A tyrosine set among arginines on a helix gives this site its character: an aromatic surface inside a strongly positive one. It belongs to the regulatory protein RecX from a Chromatiaceae bacterium, a member of a family known for regulating the recombinase RecA. The chain studied here, which may be one domain of the protein, reads as follows.

Target, RecX: MSESTDDTLKDARQAAIGLLARREHSKKELQRKLRVRGVDSDIASQVLGELEGDDLLSETRYTSSYIESRHARGFGPLRIQKELGERGIGEDQISQSMAELAIDWQLQVKSVYRKKYGSDGLSDFNERARRARFLQYRGFTGDQIRHVFGDEFD

The binder is a small helical protein of 66 residues, and the substitutions begin from this sequence.

Starting design: EEEDEEDETEEDREANRAMREYAKRSKSKSFRAYRRKIEELLEALMIERGMTPEERRRALRKLRRR

Computed backbone of the complex, before any changes:
């Protein structure tokens, strides 16, 4: 009994479509999930190419959805860009998607700051350093963080 | 399968959950149309593979729980 390559391809495509039905995926993530399911790398690459040609797989949509979802969770641009790079999204795609979304990062960092600290003033410069580290952890730029503290003290 | 997130790190799991929850709560008409088209394609593939109506409903219920 010979196993058909066509049947193997159909099985892999069905698995990939099931994954995409739950959310967008990057090519890197989808390739990895297919590999974990025992799909040969050549078959996985063919499936990804077919899905991309049918616009069922789109790194443009993935990147925009990722940026928006992480922005909604209070993360800043540097962390989001780093996370996208780890997920295999190229720098050109990241830059393009960031520009197109035109998120107001200064409004974002101020909102995150107020949610965490409210109206509590700065007791000393060590408190400012602790708060700056928190905002750095969330992925805001040094300029964005400085503007938060400038507004607070002005 | 039901544990498609099993091979993810804890940090990846949280980010992916946020992405799924954002997509589900998005008021974007394109997401709902996208999801519907994907489900129709998946059901067509299940029919081609000989799955019974009960098997297809069961599979789609599992998918929709996400």
């Amino acid at each position: 009994m010979s196993e058909s390559t066509d049947d193997t391809l159909k099985d892999a495509r069905q698995a990939a479509i099931g994954l995409l039905a739950r959310r967008e995926h990057s090519k890197k993530e989808l390739q990895r999930k297919l590999r974990v399911r025992g799909v040969d790398s050549d078959i996985a690459s063919q499936v990804l190419g077919e899905l991309e040609g049918d616009d069922l797989l789109s790194e443009t949509r993935y990147t925009s959805s990722y940026i928006e979802s992480r922005h909604a969770r209070g993360f800043g641009p540097l962390r989001i860009q780093k996370e996208l790079g780890e997920r295999g999204i190229g720098e050109d795609q990241i830059s393009q998607s960031m520009a197109e979304l035109a998120i107001d990062w200064q409004l974002q960092v101020k909102s995150v700051y107020r949610k965490k600290y409210g109206s509590d003033g700065l007791s000393d410069f060590n408190e400012r350093a602790r708060r700056a580290r928190f905002l750095q952890y969330r992925g805001f730029t040094g300029d964005q963080i400085r503007h938060v503290f400038g507004d607070e003290f002005d | 399968e039901e544990e498609d997130e099993e091979d993810e790190t804890e940090e990846d799991r949280e980010a992916n959950r946020a992405m799924r929850e954002y997509a589900k709560r998005s008021k974007s008409k394109s997401f709902r149309a996208y999801r519907r088209k994907i489900e129709e394609l998946l059901e067509a593939l299940m029919i081609e593979r000989g799955m019974t109506p009960e098997e297809r409903r069961r599979a789609l219920r599992k998918l929709r729980r996400r």

The tyrosine is Y66 of the target. Y62 and S65 lie close to it, and R61, R70 and R73 extend the positive surface along the same stretch. Beside this lies a less polar patch formed by I17, L20, A21 and the loop residue L56. In the starting design, helix 1 of the binder covers the tyrosines with M19 and A15 and places the acids E11 and D12 against the target's R79 and R87. Helix 2 lays I38, L41, L42 and L45 over the less polar patch. Structures and outcomes alike come from a prediction model's reading of the interface; none is a laboratory measurement. Each variant below is compared with the current lead, which at first is the starting design.

The complex between the target and the R66Y variant is predicted to bind as tightly as the current lead, which stays in place. R66 is the binder's last residue, in its terminal loop, where it sits near R22 of the target, a residue of the same charge. Tyrosine removes that unfavorable pairing, but the model does not settle on a placement for the variant, so its new surroundings cannot be read. The end of the chain probably contributes little either way.

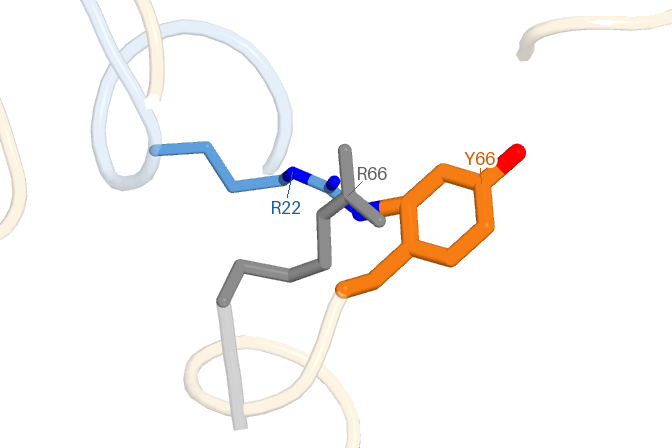
R66Y in close-up, with the old side chain in gray, the new one in orange and the target's R22 in blue. These views use one predicted model apiece and draw its polar contacts as dashes; some don't hold up in repeat predictions, and the text doesn't count them.

The E14R variant is predicted to show weaker binding than the current lead, which is kept. E14 lies on helix 1 of the binder, at the edge of contact with the target's R70 and R73. Arginine reverses the charge at this position, and the variant has no reliable modelled pose from which to read contacts. Repulsion between like charges is a plausible reason for the loss, since the neighboring target residues are both arginines.

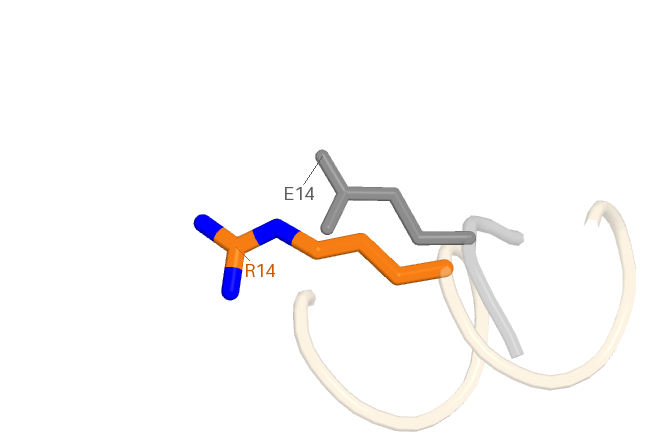
E14R in close-up, with no target residue near enough to be drawn.

The outcome of E14Y for engagement of the target is, by prediction, a loss, and the current lead again stands. The starting point is the same glutamate beside R70 and R73, but the replacement is now neutral and aromatic. Here too the pose is uncertain. As both arginine and tyrosine fall short, the negative charge of E14 may be what suits this positive surface, even though its contacts in the lead are slight.

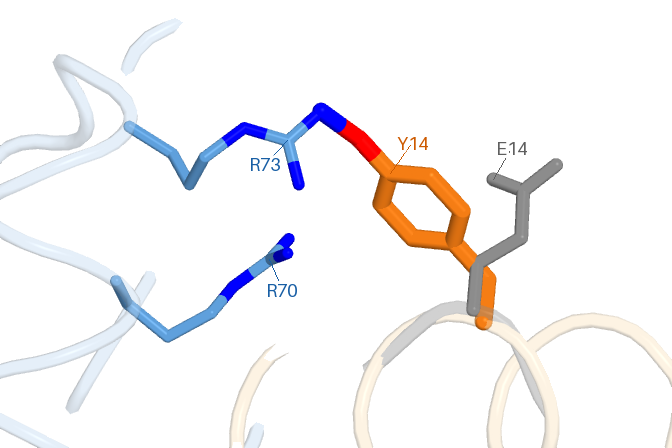
E14Y in close-up, beside the target's R70 and R73.

The D7Y variant's engagement with the target likely remains steady, and the current lead is unchanged. D7 sits in the loop that precedes helix 1 and forms a salt bridge with the target's R32. Tyrosine carries no charge to replace it and only grazes the same arginine. The unchanged prediction suggests that this salt bridge, out in the binder's leading loop, adds little to the modelled interface.

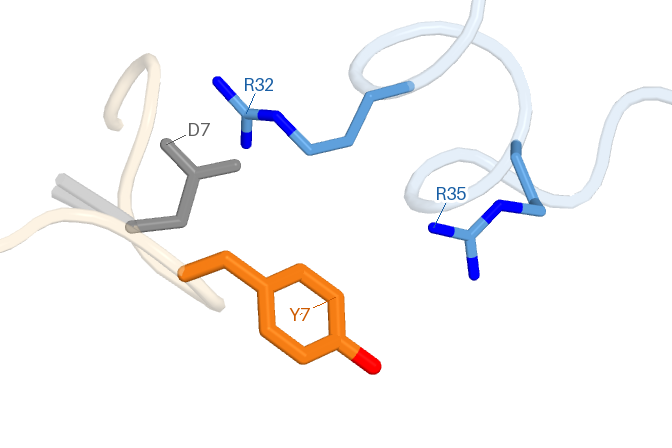
D7Y in close-up near the target's R32 and R35, with the old binder laid onto the new pose.

With F31A applied, binding to the target is presumably enhanced, and the variant becomes the current lead. Position 31 is on helix 2 of the binder, and neither the phenylalanine nor the alanine holds a lasting contact with the target. The one recorded gain is at a distance, where the binder's L45 now rests against I17. The contacts therefore do not explain the improvement well; at most, they show that the large aromatic side chain is not needed for any contact of its own.

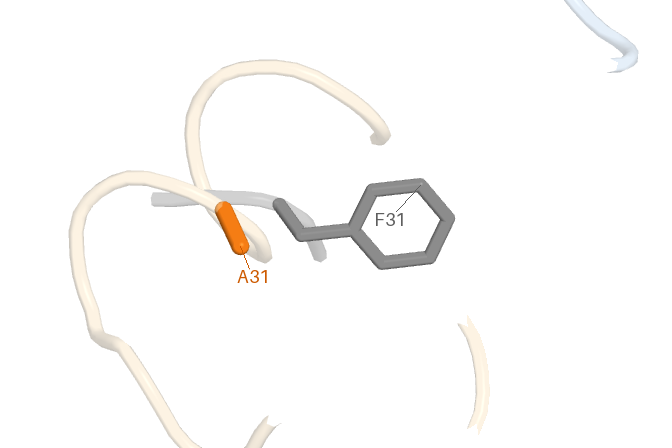
F31A in close-up, with no target residue near enough to be drawn.

The complex between the target and the Y34S variant is predicted to bind more tightly than the current lead, and the substitution is carried forward with F31A. Y34, on helix 2, lies against E24, L56 and R61 of the target and hydrogen-bonds to the backbone of L56. Serine gives up that broad contact but hydrogen-bonds to R61 and to the backbone of D55. Around it, the binder's S30 gains hydrogen bonds to D55 and R61, and Y22 gains contact with S65, while M19, L41 and L45 each lose a contact. A small polar side chain probably suits this polar corner better than a bulky ring does.

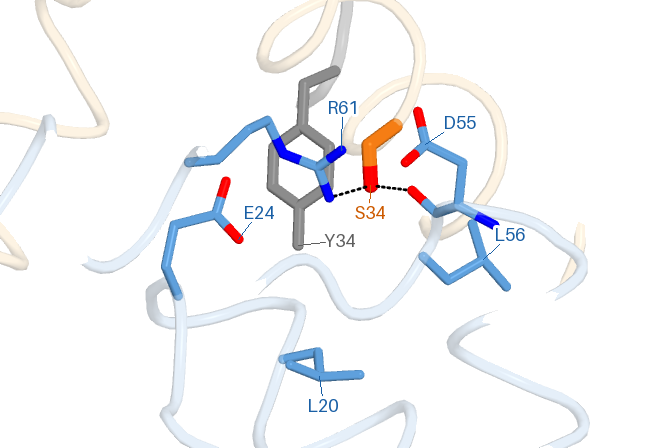
Y34S in close-up, among the target's L20, E24, D55, L56 and R61.

The N16S variant is predicted to show weaker binding than the current lead, which is retained. N16, on helix 1, rests against the target's R23 and hydrogen-bonds to R87. Serine keeps to R23, now with a hydrogen bond, but no longer engages R87. A new salt bridge between the binder's D4 and R22 accompanies the change without reversing the predicted loss. Serine's shorter side chain may simply be too small to serve both arginines.

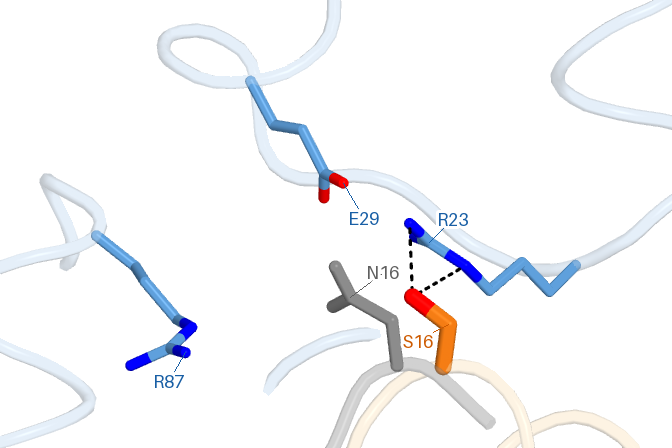
N16S in close-up, near the target's R23, E29 and R87.

The outcome of A15N for engagement of the target is predicted to be no change, so the current lead remains. A15 sits on helix 1 against Y66 and R70. Asparagine hydrogen-bonds to both and still lies against R70, and M19 regains its contact with S65. Meanwhile the neighboring N16 loses its hydrogen bond to R87. These gains and losses may offset one another, which would fit the level result.

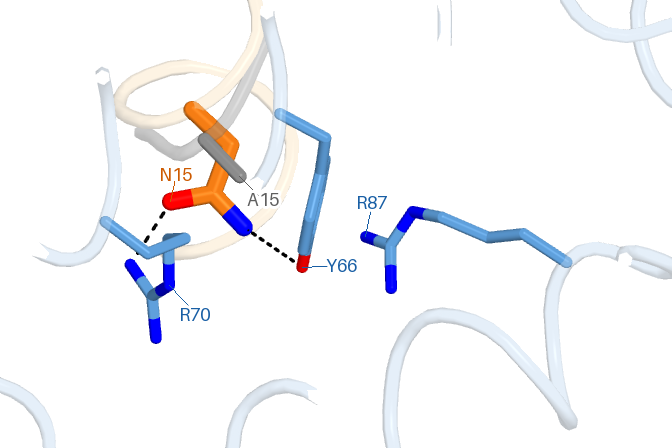
A15N in close-up, with the target's Y66, R70 and R87.

The M19E variant's engagement with the target likely fades, and by a large margin; the current lead is kept. M19 reaches from helix 1 to the target's two tyrosines, Y62 and Y66, and covers them with a flexible, nonpolar side chain. Glutamate brings a negative charge to the same place, and the model finds no dependable arrangement for it. A charged group is likely a poor replacement for a nonpolar one against these aromatic rings, despite the arginines in the wider surroundings.

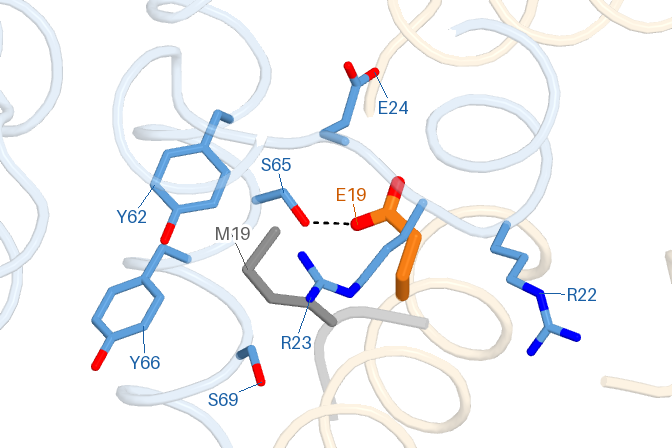
M19E in close-up, facing the target's R22, R23, E24, Y62, S65, Y66 and S69.

With S34D applied, binding to the target is presumably much reduced, and S34 stays in the current lead. This is the serine introduced earlier on helix 2, with its hydrogen bonds to R61 and to the backbone of D55. Aspartate could in principle pair with R61, but it also places a negative charge beside the acidic D55. Repulsion there is a reasonable inference, though the variant's pose is too uncertain to confirm it.

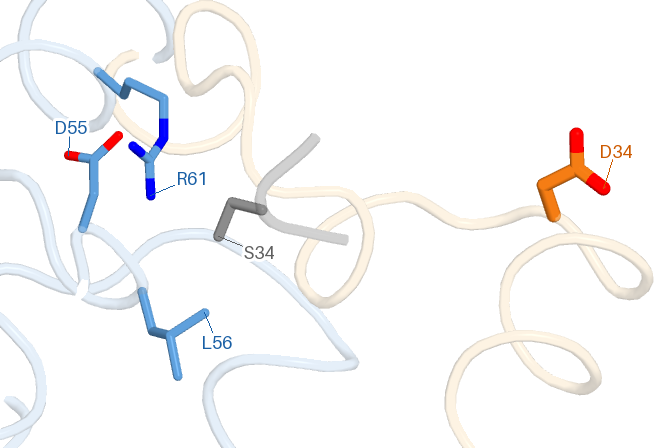
S34D in close-up, laid onto the earlier design's pose, with the target's D55, L56 and R61.

The complex between the target and the A31M variant is predicted to bind less tightly than the current lead, which keeps its alanine. A31 makes only marginal contact with the target's E24 and R61. Methionine is longer, yet it merely brushes the same residues and S65, and the nearby S30 loses its hydrogen bond to D55. The added bulk appears to earn no firm contact, and it may disturb the polar neighbor.

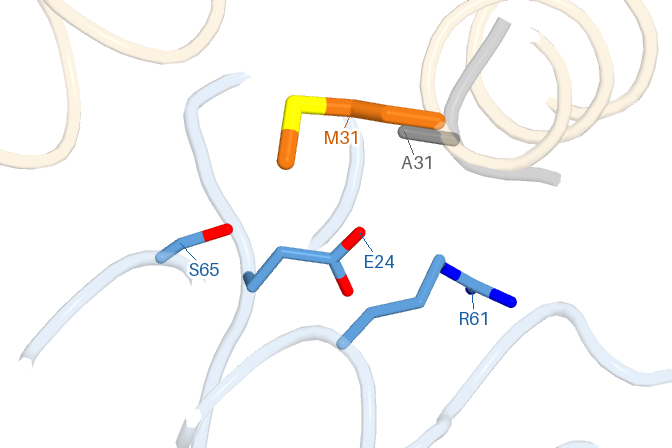
A31M in close-up, near the target's E24, R61 and S65.

The A23Y variant is predicted to show stronger binding than the current lead and takes its place, joining F31A and Y34S. A23 lies on helix 1 and has no settled contact with the target. Tyrosine reaches across A21, R22, R23 and E24, and its side chain hydrogen-bonds to the backbone of L20. M19 also regains S65, while R35 of the binder loses a hydrogen bond to the backbone of A21. A large side chain that is both aromatic and polar probably makes use of a surface that alanine leaves uncovered.

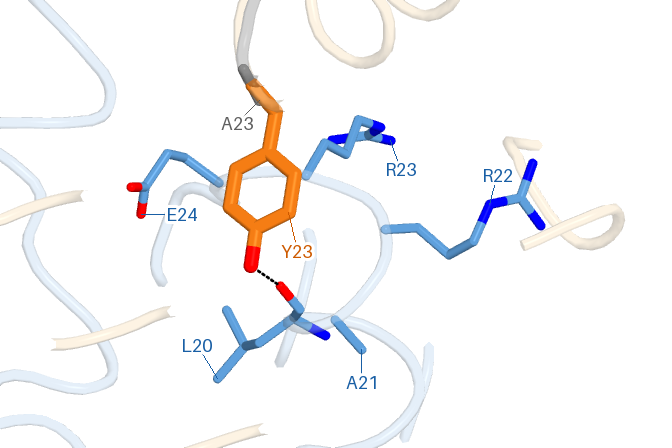
A23Y in close-up, over the target's L20, A21, R22, R23 and E24.

The outcome of E2H for engagement of the target is expected to be no change, and the current lead stands. E2 belongs to the binder's leading loop and has no lasting contact with the target; histidine has none either. A position that does not meet the target would be expected to tolerate such an exchange.

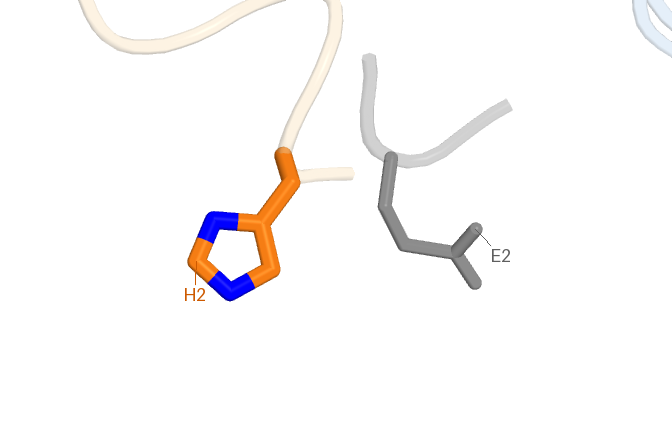
E2H in close-up, with the old binder laid onto the new pose and no target residue near enough to be drawn.

The K24R variant's engagement with the target likely remains steady, so the current lead is not replaced. K24, on helix 1 next to the new Y23, does not hold the target. Arginine keeps the positive charge and adds a hydrogen bond to the backbone of A21. That extra bond brings no predicted gain, and the contacts do not show why.

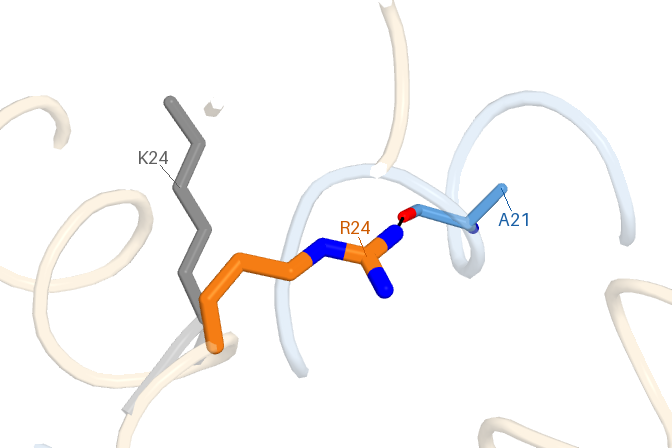
K24R in close-up, beside the target's A21.

With Y22I applied, binding to the target is presumably reduced, and the current lead keeps its tyrosine. Y22 lies on helix 1 against S65 and E68. Isoleucine holds both and adds S69, so the direct contacts are not where the loss appears. It shows instead in the neighbors: A15 comes away from Y66 and R70, and N16 gives up its hydrogen bond to R87. The aromatic side chain may help to keep this face of helix 1 in place.

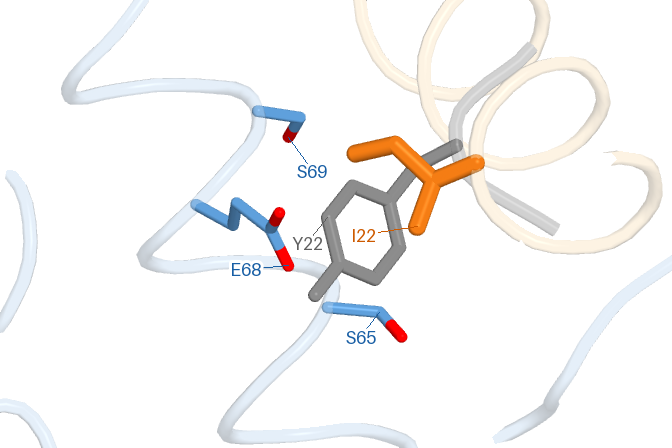
Y22I in close-up, against the target's S65, E68 and S69.

The complex between the target and the I38L variant is predicted to bind as tightly as the current lead, which is left as it is. I38, on helix 2, covers L20 and A21 of the target. Leucine keeps these and also touches I17 and L56, while nearby binder residues gain contacts of their own. Both side chains are nonpolar and similar in size, which probably explains why they are interchangeable here, although the wider contact earns no predicted advantage.

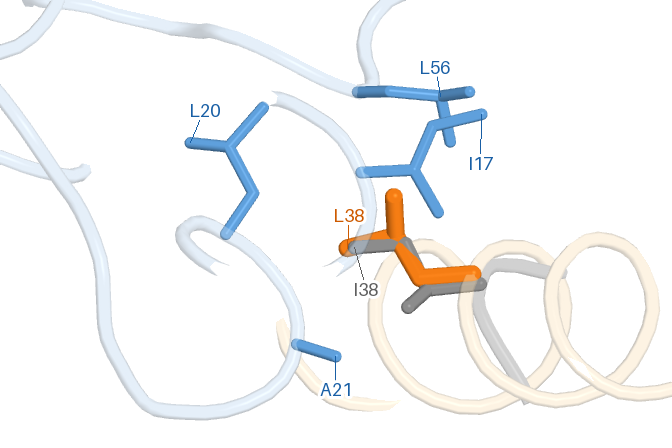
I38L in close-up, over the target's I17, L20, A21 and L56.

The N16W variant is predicted to show far weaker binding than the current lead, which therefore keeps N16. The asparagine rests against R23 and hydrogen-bonds to R87. Tryptophan lies against R23, E29, Y62 and R87, a broader contact, but the hydrogen bond is gone and A15 loses its hold on R70. So large a side chain probably crowds a position that suits a compact polar one.

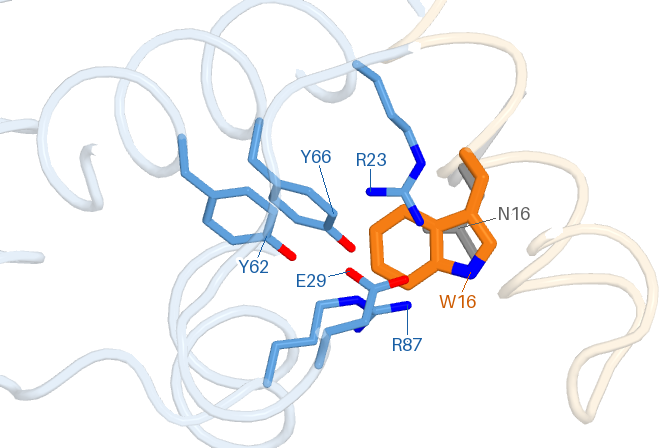
N16W in close-up, among the target's R23, E29, Y62, Y66 and R87.

The last lead is thus the best design overall: the starting sequence with F31A + Y34S + A23Y. It is predicted to bind far better than the starting design.

Final design: EEEDEEDETEEDREANRAMREYYKRSKSKSARASRRKIEELLEALMIERGMTPEERRRALRKLRRR

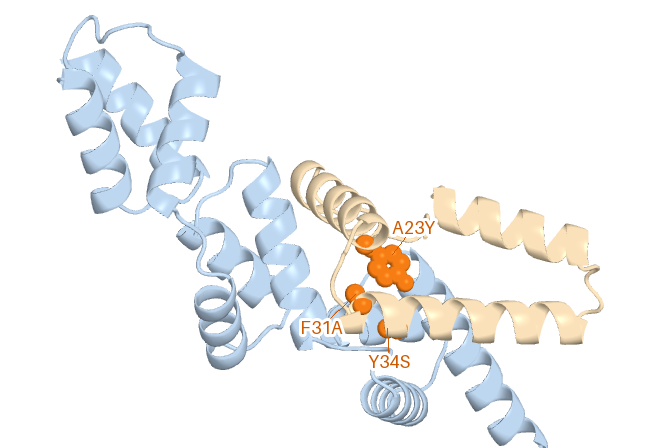
The whole final complex, with the target in pale blue, the binder in pale orange and the side chains that differ from the start shown as orange spheres.

Taken together, the predictions favor a binder that treats this target as two surfaces. Over the tyrosines Y62 and Y66, helix 1 needs a nonpolar side chain at position 19, where a negative charge is strongly disfavored. Around it, position 22 favors tyrosine over isoleucine, and position 23 favors tyrosine over alanine. Position 16 favors asparagine over both the smaller serine and the much larger tryptophan. Its hydrogen bond to R87 is probably useful but not decisive, since A15N loses it at no predicted cost.

Toward the target's arginines, acids are the natural partners. Position 14 favors glutamate over arginine and tyrosine, and in the final model E14 forms a salt bridge with R73. E11, D12 and E48 also pair with basic residues, although no substitution tests them. Not every salt bridge matters equally, as D7Y suggests.

On helix 2, the less polar patch of the target accepts either isoleucine or leucine at position 38, and L41, L42 and L45 continue that contact, untested. Near D55 and R61, position 34 favors a small, neutral, polar side chain: tyrosine is less favorable and aspartate much less so. Position 31 favors alanine over phenylalanine and methionine, for reasons the contacts only partly show. What to avoid, then, is a negative charge against the tyrosines or beside D55, and bulk at positions 16, 31 and 34. The chain ends, by contrast, appear tolerant where they are tested, at positions 2, 7 and 66, and offer little predicted return.